Q: The target is a YCII-related domain-containing protein from Betaproteobacteria.

Target sequence: MSLKHVVILRAGPQWQAGQPLRSQRFHVEHLAHWGKWLNKGLLLEGGHFMDHSGGLMILAEGVTEEDAMDFASKDPAVKNGVLIAYVKPWYQTVTSLVAAPTARPRDPDRF

Starting minibinder: GKEPSPEAFREFVEDVFDIVDYFAERGYPDFSEEVFERAFRSMWEDEFGGSPDKYMKEFRKEVREHLRRKQ

Here is the predicted structure of the unmutated complex.
Amino acid sequence: MSLKHVVILRAGPQWQAGQPLRSQRFHVEHLAHWGKWLNKGLLLEGGHFMDHSGGLMILAEGVTEEDAMDFASKDPAVKNGVLIAYVKPWYQTVTSLVAAPTARPRDPDRF
Amino acid sequence: GKEPSPEAFREFVEDVFDIVDYFAERGYPDFSEEVFERAFRSMWEDEFGGSPDKYMKEFRKEVREHLRRKQ
């Protein structure tokens, strides 16, 4: 069991309603921003909900609430009001004991 | 803004490529030079500040070589 922080992303005032992430302003910059933490091992999993309501980022153990909020606040999509970020402590009570599947995303248009 | 050393510039460019390639390989539909340039500009502003305009010619050359090698 471990304590982590997660970032909940919700559609902000500048989000184009009913449209996927790839249709939003700053979607490339948004992906590049979070790609930096993925590359450093600080972002473990990230995705956007299929109803286009926002997304979820699961952060590595040891990333503090302060660091998470600071990083999320610098996301160009957040800076420009396309997304709103919330950080929550998350107590991971279950996880797989087997290596994660290597399957690729099936619908990239949704991200 | 700050100006990177030649080594820091090369490392920065490789980070941009790694990130864009990651999403493209997982089905993000566009490997265009535009996507690489938008990522580069955004990451540059965060890392060094200011505009990367004087580096864009060199970066575009690197992108074209990178895409050629991926083909």
């Amino acid at each position: 069991m471990s304590l982590k922080h997660v970032v909940i992303l919700r559609a902000g005032p500048q989000w184009q309603a009913g449209q996927p992430l790839r249709s939003q302003r700053f979607h490339v910059e948004h992906l590049a921003h979070w790609g930096k933490w993925l590359n450093k091992g600080l972002l473990l999993e990230g995705g956007h909900f299929m109803d286009h309501s926002g997304g979820l980022m699961i952060l590595a153990e040891g990333v503090t609430e302060e660091d998470a909020m600071d990083f999320a606040s610098k996301d160009p999509a957040v800076k420009n009001g396309v997304l709103i970020a919330y950080v929550k402590p998350w107590y991971q009570t279950v996880t797989s004991l087997v290596a994660a599947p290597t399957a690729r995303p099936r619908d990239p248009d949704r991200f | 803004g700050k100006e990177p050393s030649p080594e820091a510039f090369r490392e920065f460019v490789e980070d941009v490529f790694d990130i864009v390639d990651y999403f493209a390989e997982r089905g993000y539909p566009d490997f265009s030079e535009e996507v690489f340039e938008r990522a580069f500009r955004s990451m540059w502003e965060d890392e060094f500040g200011g505009s990367p305009d004087k580096y864009m010619k060199e970066f575009r050359k690197e992108v074209r070589e990178h895409l050629r090698r991926k083909q």

A: All structures here, and all verdicts on whether an edit helps, harms or preserves binding, are computed rather than measured.

Q: What happens with I19F and E25L, both in the binder's first helix?

A: Predicted affinity falls sharply, so the starting design remains the baseline. Binder I19 originally rests against target A32, G35 and K36, while E25 has no lasting contact. The mutant cannot be placed reliably on the target. Alanine and glycine let a helix approach closely, so a phenyl ring may be too bulky there, though neither edit is tested alone.

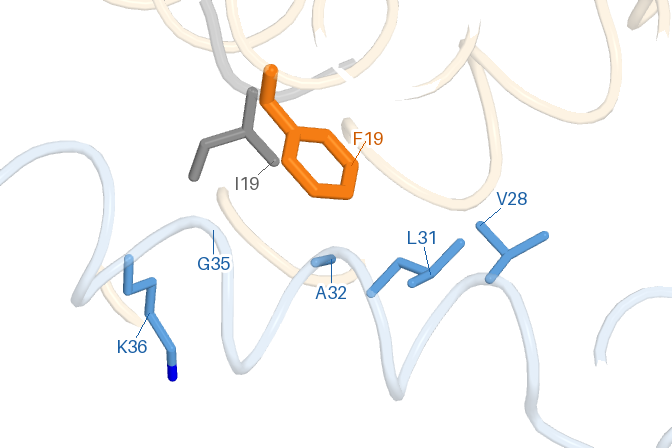
Binder edit I19F, with the old side chain in gray, the new one in orange, and target residues including A32, G35 and K36 in blue. Dashes in these pictures mark polar contacts in a single prediction; a bond that most other predictions lack is treated as absent in the text.

Q: What about Y22I in the first helix with S42D in the second?

A: This mutant ranks far worse and is dropped. In the baseline, binder Y22 lies against target L38, and binder S42 against target E29. Afterward, no dependable binding arrangement emerges. Aspartate could repel the target's glutamate, and isoleucine may lack tyrosine's reach.

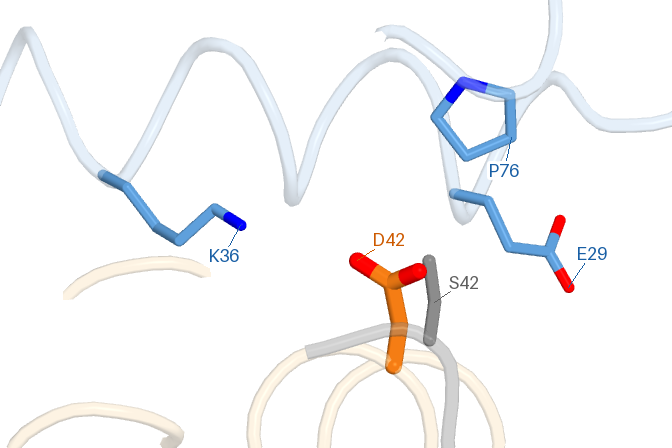
Binder edit S42D with target E29, K36 and P76.

Q: How does E25I fare with A39V, in the second helix?

A: The pair is predicted to diminish binding, and the baseline stays. Binder position 25 remains unengaged. Binder A39 only grazes target V28 and A32, whereas valine sits against A32. However, binder F23 loses target G35, and binder M43 loses target A32. The larger side chain may act as a wedge, making its own contact at its neighbors' expense.

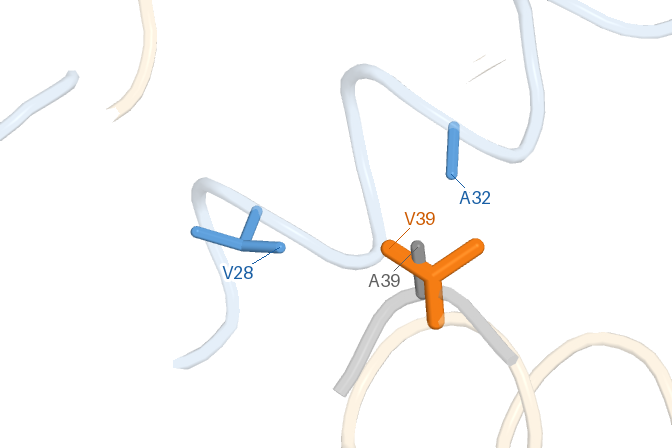
Binder edit A39V with target V28 and A32.

Q: And F23L with R26K, both in the first helix?

A: That is expected to be a weaker binder, so neither edit is kept. Binder F23 spans target L31, G35 and F111, but the smaller leucine retains only L31. Binder R26 brushes target R104 and P108, while lysine holds no contact, and the binder shifts position. Reduced nonpolar coverage may contribute, but its effect cannot be separated from that of R26K.

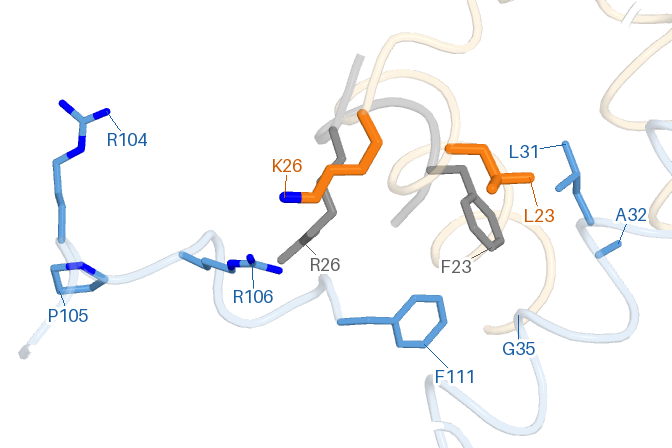
Binder edits F23L and R26K with target L31, G35, R104 and F111.

Q: What comes of Y28E in the binder's loop, plus V35W and R38Y in the second helix?

A: The mutant is far inferior by the score and is discarded. In the baseline, binder Y28 meets target H27 and L31, and binder V35 meets target V28. Binder R38 lies along target V28 and E29, forming a salt bridge with the latter. The mutant has no trustworthy placement. Added charge beside a leucine, extra bulk and a lost charge pair are all plausible causes.

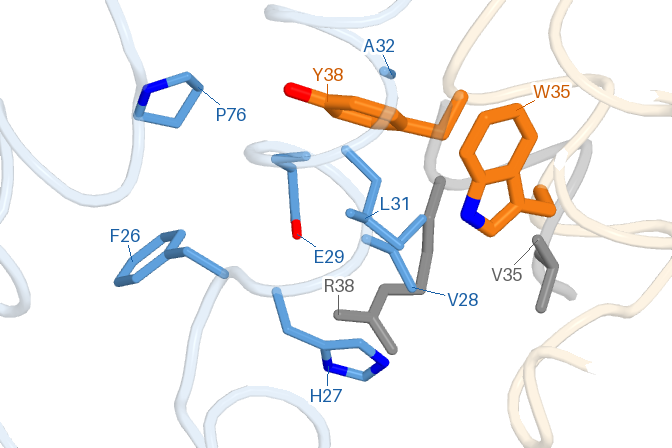
Binder edits R38Y and V35W with target H27, V28, E29 and L31.

Q: Suppose A24G in the first helix joins R38Q and A39I?

A: Predicted affinity falls, leaving the baseline in place. Binder position 24 makes no regular contact either way. Glutamine trades the salt bridge to target E29 for a hydrogen bond and loses target V28, while isoleucine engages target V28 and A32. The binder moves, its D30 hydrogen-bonding to target H27 and its F31 meeting target V28 and L31. Yet binder F23 and M43 lose the same contacts as with A39V, again suggesting a wedge.

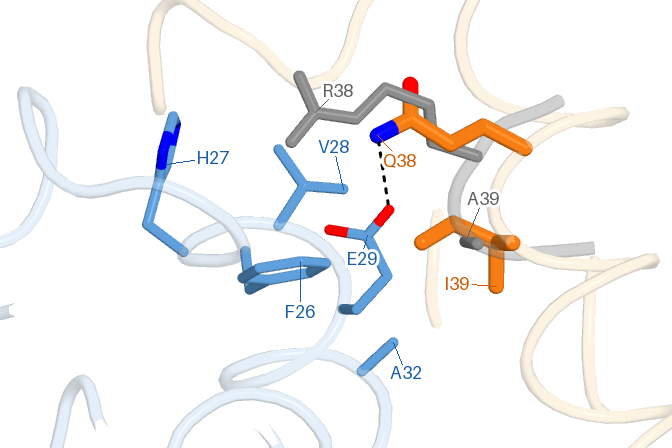
Binder edits R38Q and A39I with target V28, E29 and A32.

Q: What do Y28P and S42R do together?

A: They are predicted to diminish binding greatly and are not retained. The mutant finds no convincing position, so nothing identifiable replaces the tyrosine's contacts with target H27 and L31 or the serine's with target E29. Arginine might in principle pair with that glutamate, but it could be too large here, or proline could distort the loop.

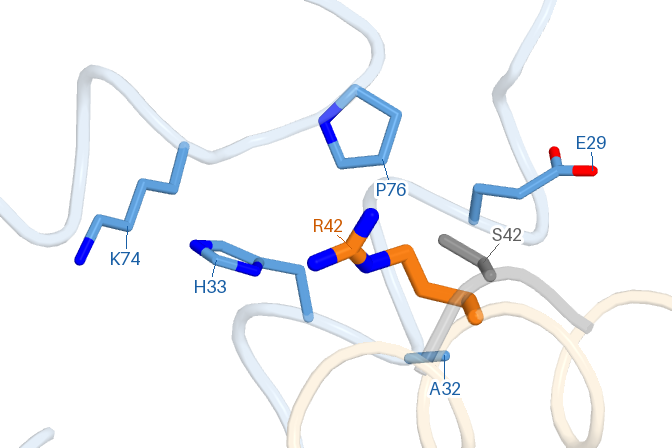
Binder edit S42R with target E29, A32 and H33.

Q: How about the loop edits Y28R and P29E, with R38N?

A: This ranks far below the baseline, which stands. Binder P29 has no persistent contact to lose, but the other edits remove the ring against target H27 and L31 and the charge paired with target E29. The resulting complex is too uncertain to show which matters more.

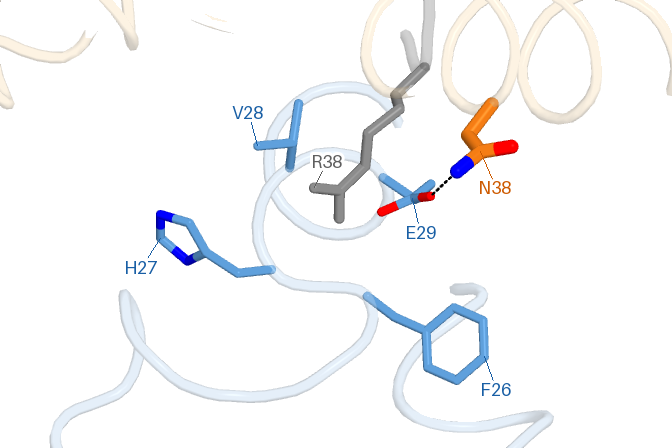
Binder edit R38N with target V28 and E29.

Q: And E25D with W44F, in the second helix?

A: Predicted affinity is about unchanged, and the baseline is kept. Neither position engages the target consistently, before or after, which may explain why these conservative edits are tolerated. Binder Y28 picks up a contact with target R22, without evident benefit.

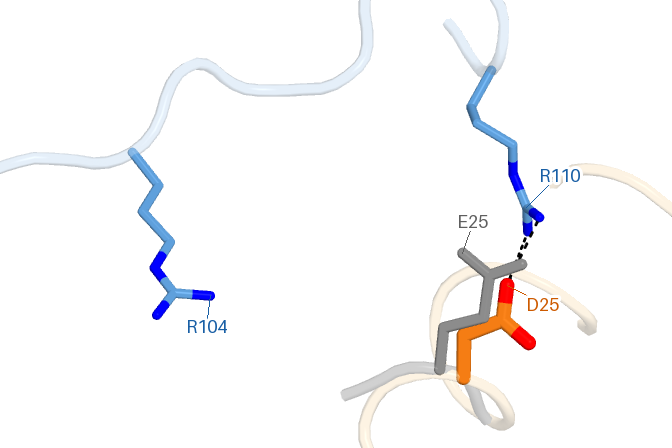
Binder edit E25D with target R104 and R110.

Q: What happens with D15E in the first helix, Y28L and V35T?

A: Predicted affinity rises, and this mutant becomes the baseline. Binder D15 skims target N39, and the longer glutamate also comes just within reach of target K36. Binder L28 keeps the tyrosine's contact with target L31 but not H27. Threonine, shaped much like valine, stays against target V28. Attraction to the target's lysine might help, but the contacts do not clearly explain the gain.

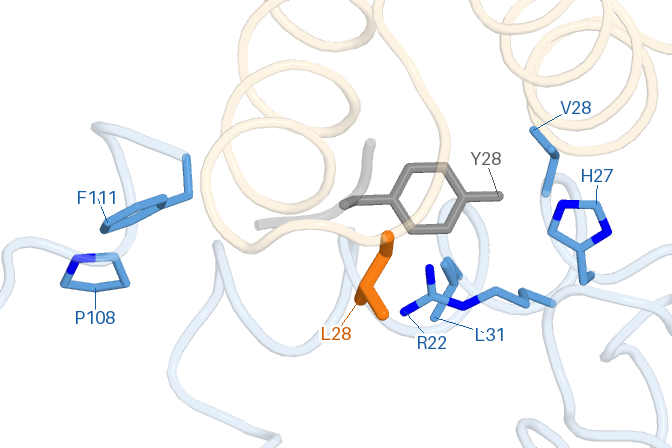
Binder edit Y28L with target R22, H27 and L31.

Q: From that baseline, what about I19M, L28I and R38V?

A: A much weaker binder is expected, so all three are left behind. The old side chains cover target A32, G35 and K36, then L31, then V28 and E29, respectively; the new ones cannot be located with confidence. Valine cannot form the arginine's salt bridge, and the other two edits alter shapes that may need to fit closely.

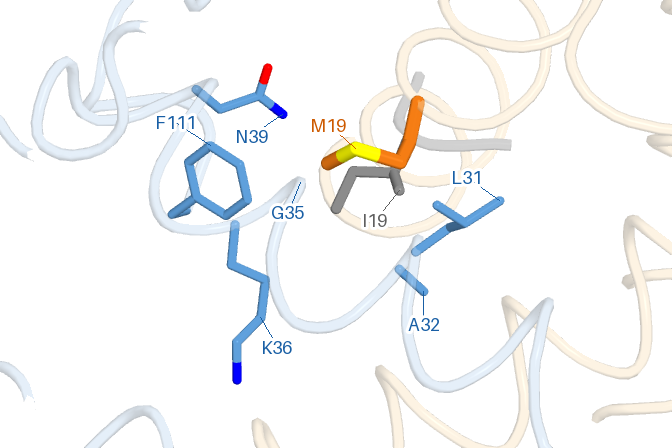
Binder edit I19M with target A32, G35 and K36.

Q: How do R38P and D46E, both in the second helix, compare?

A: They rank far worse and are rejected. Proline keeps contact with target V28 but gives up target E29. Binder E46 preserves the aspartate's salt bridge to target K36 and adds a hydrogen bond to target H33, as the binder repositions. The lost charge pair and proline's tendency to disrupt helices may outweigh that addition.

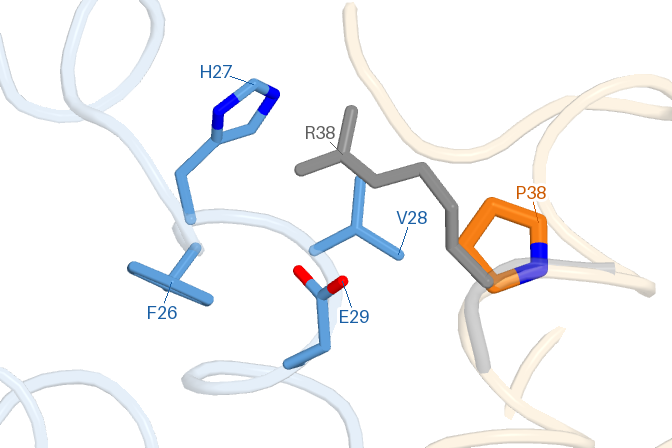
Binder edit R38P with target V28 and E29.

Q: What is the result of E15D, I19L and L28Q?

A: Predicted affinity falls steeply, so the baseline holds. Binder D15 loses the light touch on target K36 and N39. Binder L19 keeps target A32 and G35 but not K36. Polar glutamine only grazes target R22 and L31, where leucine sits firmly on L31. Several small losses may be adding up.

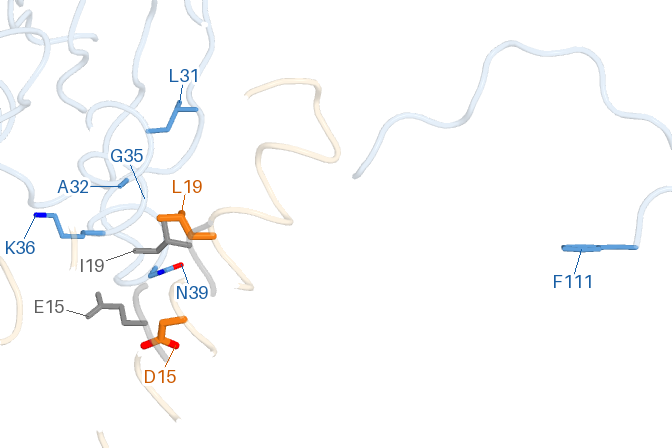
Binder edits I19L and E15D with target A32, G35, K36 and N39.

Q: And E15D combined with Y22F and F23Y?

A: This mutant is inferior by the score and is set aside. Binder D15 brushes only target N39. Binder F22 stays on target L38 but lacks the hydrogen bond that Y22 makes to target R106 in this baseline. Binder Y23 keeps target L31 and hydrogen-bonds to its backbone, but loses target G35. The new bond apparently does not repay the combined losses.

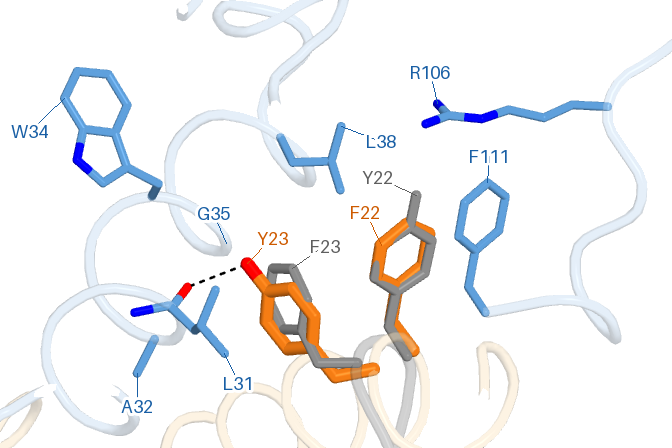
Binder edits F23Y and Y22F with target L31, G35, L38 and R106.

Q: What about A8E in the first helix with P29I in the loop?

A: The pair is predicted to boost binding and is carried forward as the baseline. Binder position 8 has no regular target partner either way. Binder P29 merely skims target L31, whereas isoleucine settles against target V28, a good nonpolar match. Target R22 also gains a hydrogen bond from the backbone of binder L28 and a salt bridge with binder D30. Removing proline may free the loop to reach it, though A8E could contribute indirectly.

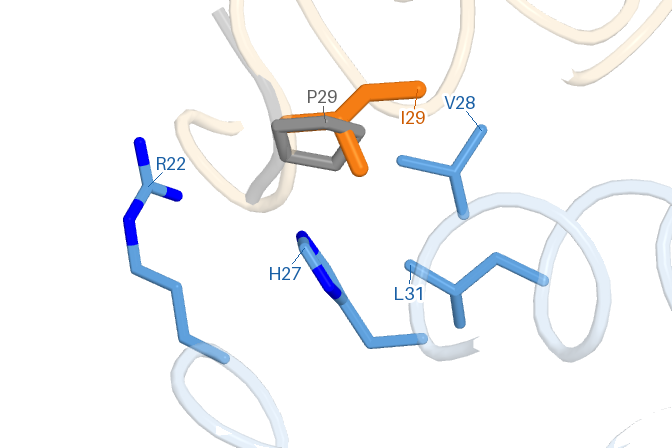
Binder edit P29I with target R22, V28 and L31.

Q: How does D18K fare with E25D, both in the first helix?

A: It ranks about level, so the baseline stays. Lysine lies against target N39, which binder D18 hardly reaches, and binder position 25 remains unengaged. Meanwhile, binder L28 loses its backbone hydrogen bond to target R22, so gain and loss may cancel.

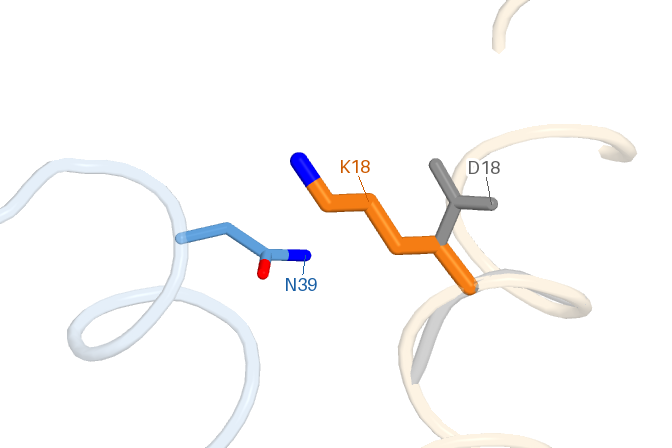
Binder edit D18K with target N39, the old binder overlaid on the new pose.

Q: What do D18W and F23L give?

A: Binding is expected to be much the same, and neither is adopted. Tryptophan's broad ring covers target L38 and N39, well beyond the aspartate's faint touch. Leucine keeps target L31 but loses G35, and binder M43 loses target A32. This looks like an even trade of contact surface.

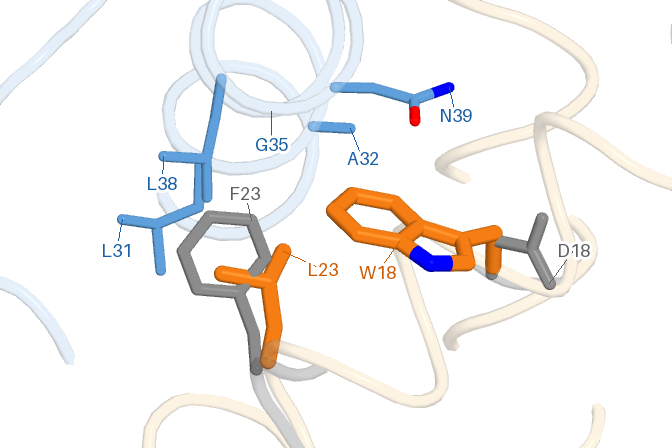
Binder edits D18W and F23L with target L31, G35, L38 and N39.

Q: And D18T with F23I?

A: Predicted affinity holds roughly steady, and the baseline is unchanged. Threonine, like aspartate, only brushes target N39. Isoleucine keeps target L31 and loses G35. With no clear compensating contact, this suggests that an aliphatic side chain can serve at binder position 23 in this baseline.

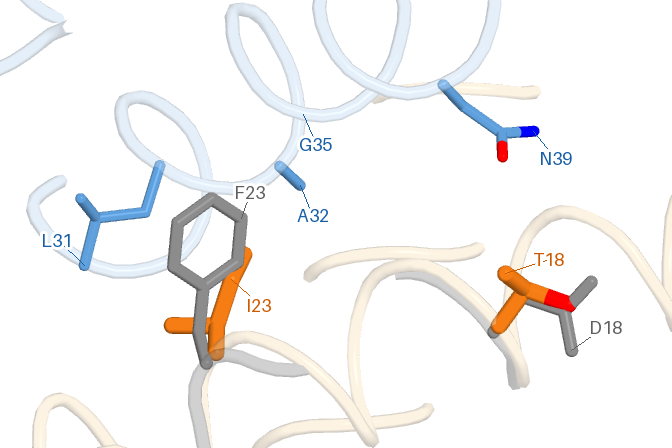
Binder edits F23I and D18T with target L31, G35 and N39.

Q: Which design is best overall?

A: The one carrying A8E, D15E, Y28L, P29I and V35T. It ranks far better than the start, and its interface is predicted with confidence.

Final sequence: GKEPSPEEFREFVEEVFDIVDYFAERGLIDFSEETFERAFRSMWEDEFGGSPDKYMKEFRKEVREHLRRKQ

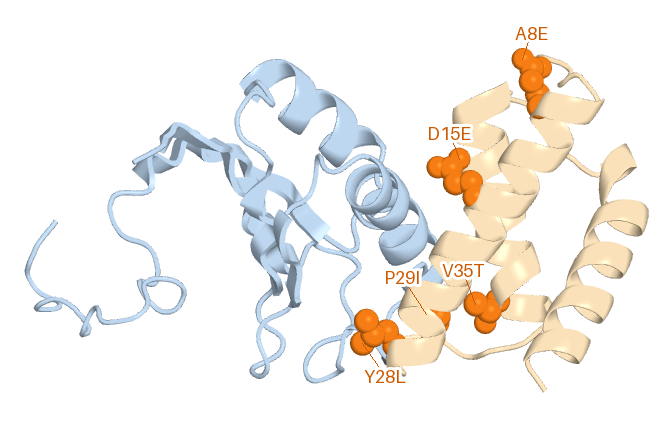
The whole final complex, with the target in pale blue, the binder in pale orange and the side chains that differ from the start as orange spheres.

Q: What does this target want from a binder?

A: The predictions favor close nonpolar contact along the target's helical stretch from V28 to L38, supported by charge pairs. In the binder's first helix, that means isoleucine at 19 against target A32, G35 and K36, tyrosine at 22 against target L38, and a hydrophobic residue at 23 against target L31. In the loop, they favor binder I29 on target V28, with binder D30 and the backbones of G27 and L28 holding target R22.

In the second helix, they favor a compact residue at 35 on target V28, small ones at 39 and 42, and binder M43 on target A32 and K36. Salt bridges link binder R38 to target E29 and binder D46 to target K36.

They disfavor replacing binder I19 or R38, enlarging A39, charging position 42, or putting proline or a strongly polar side chain at 28. Every such mutant ranks worse, although each carries other edits too, so these preferences are inferences.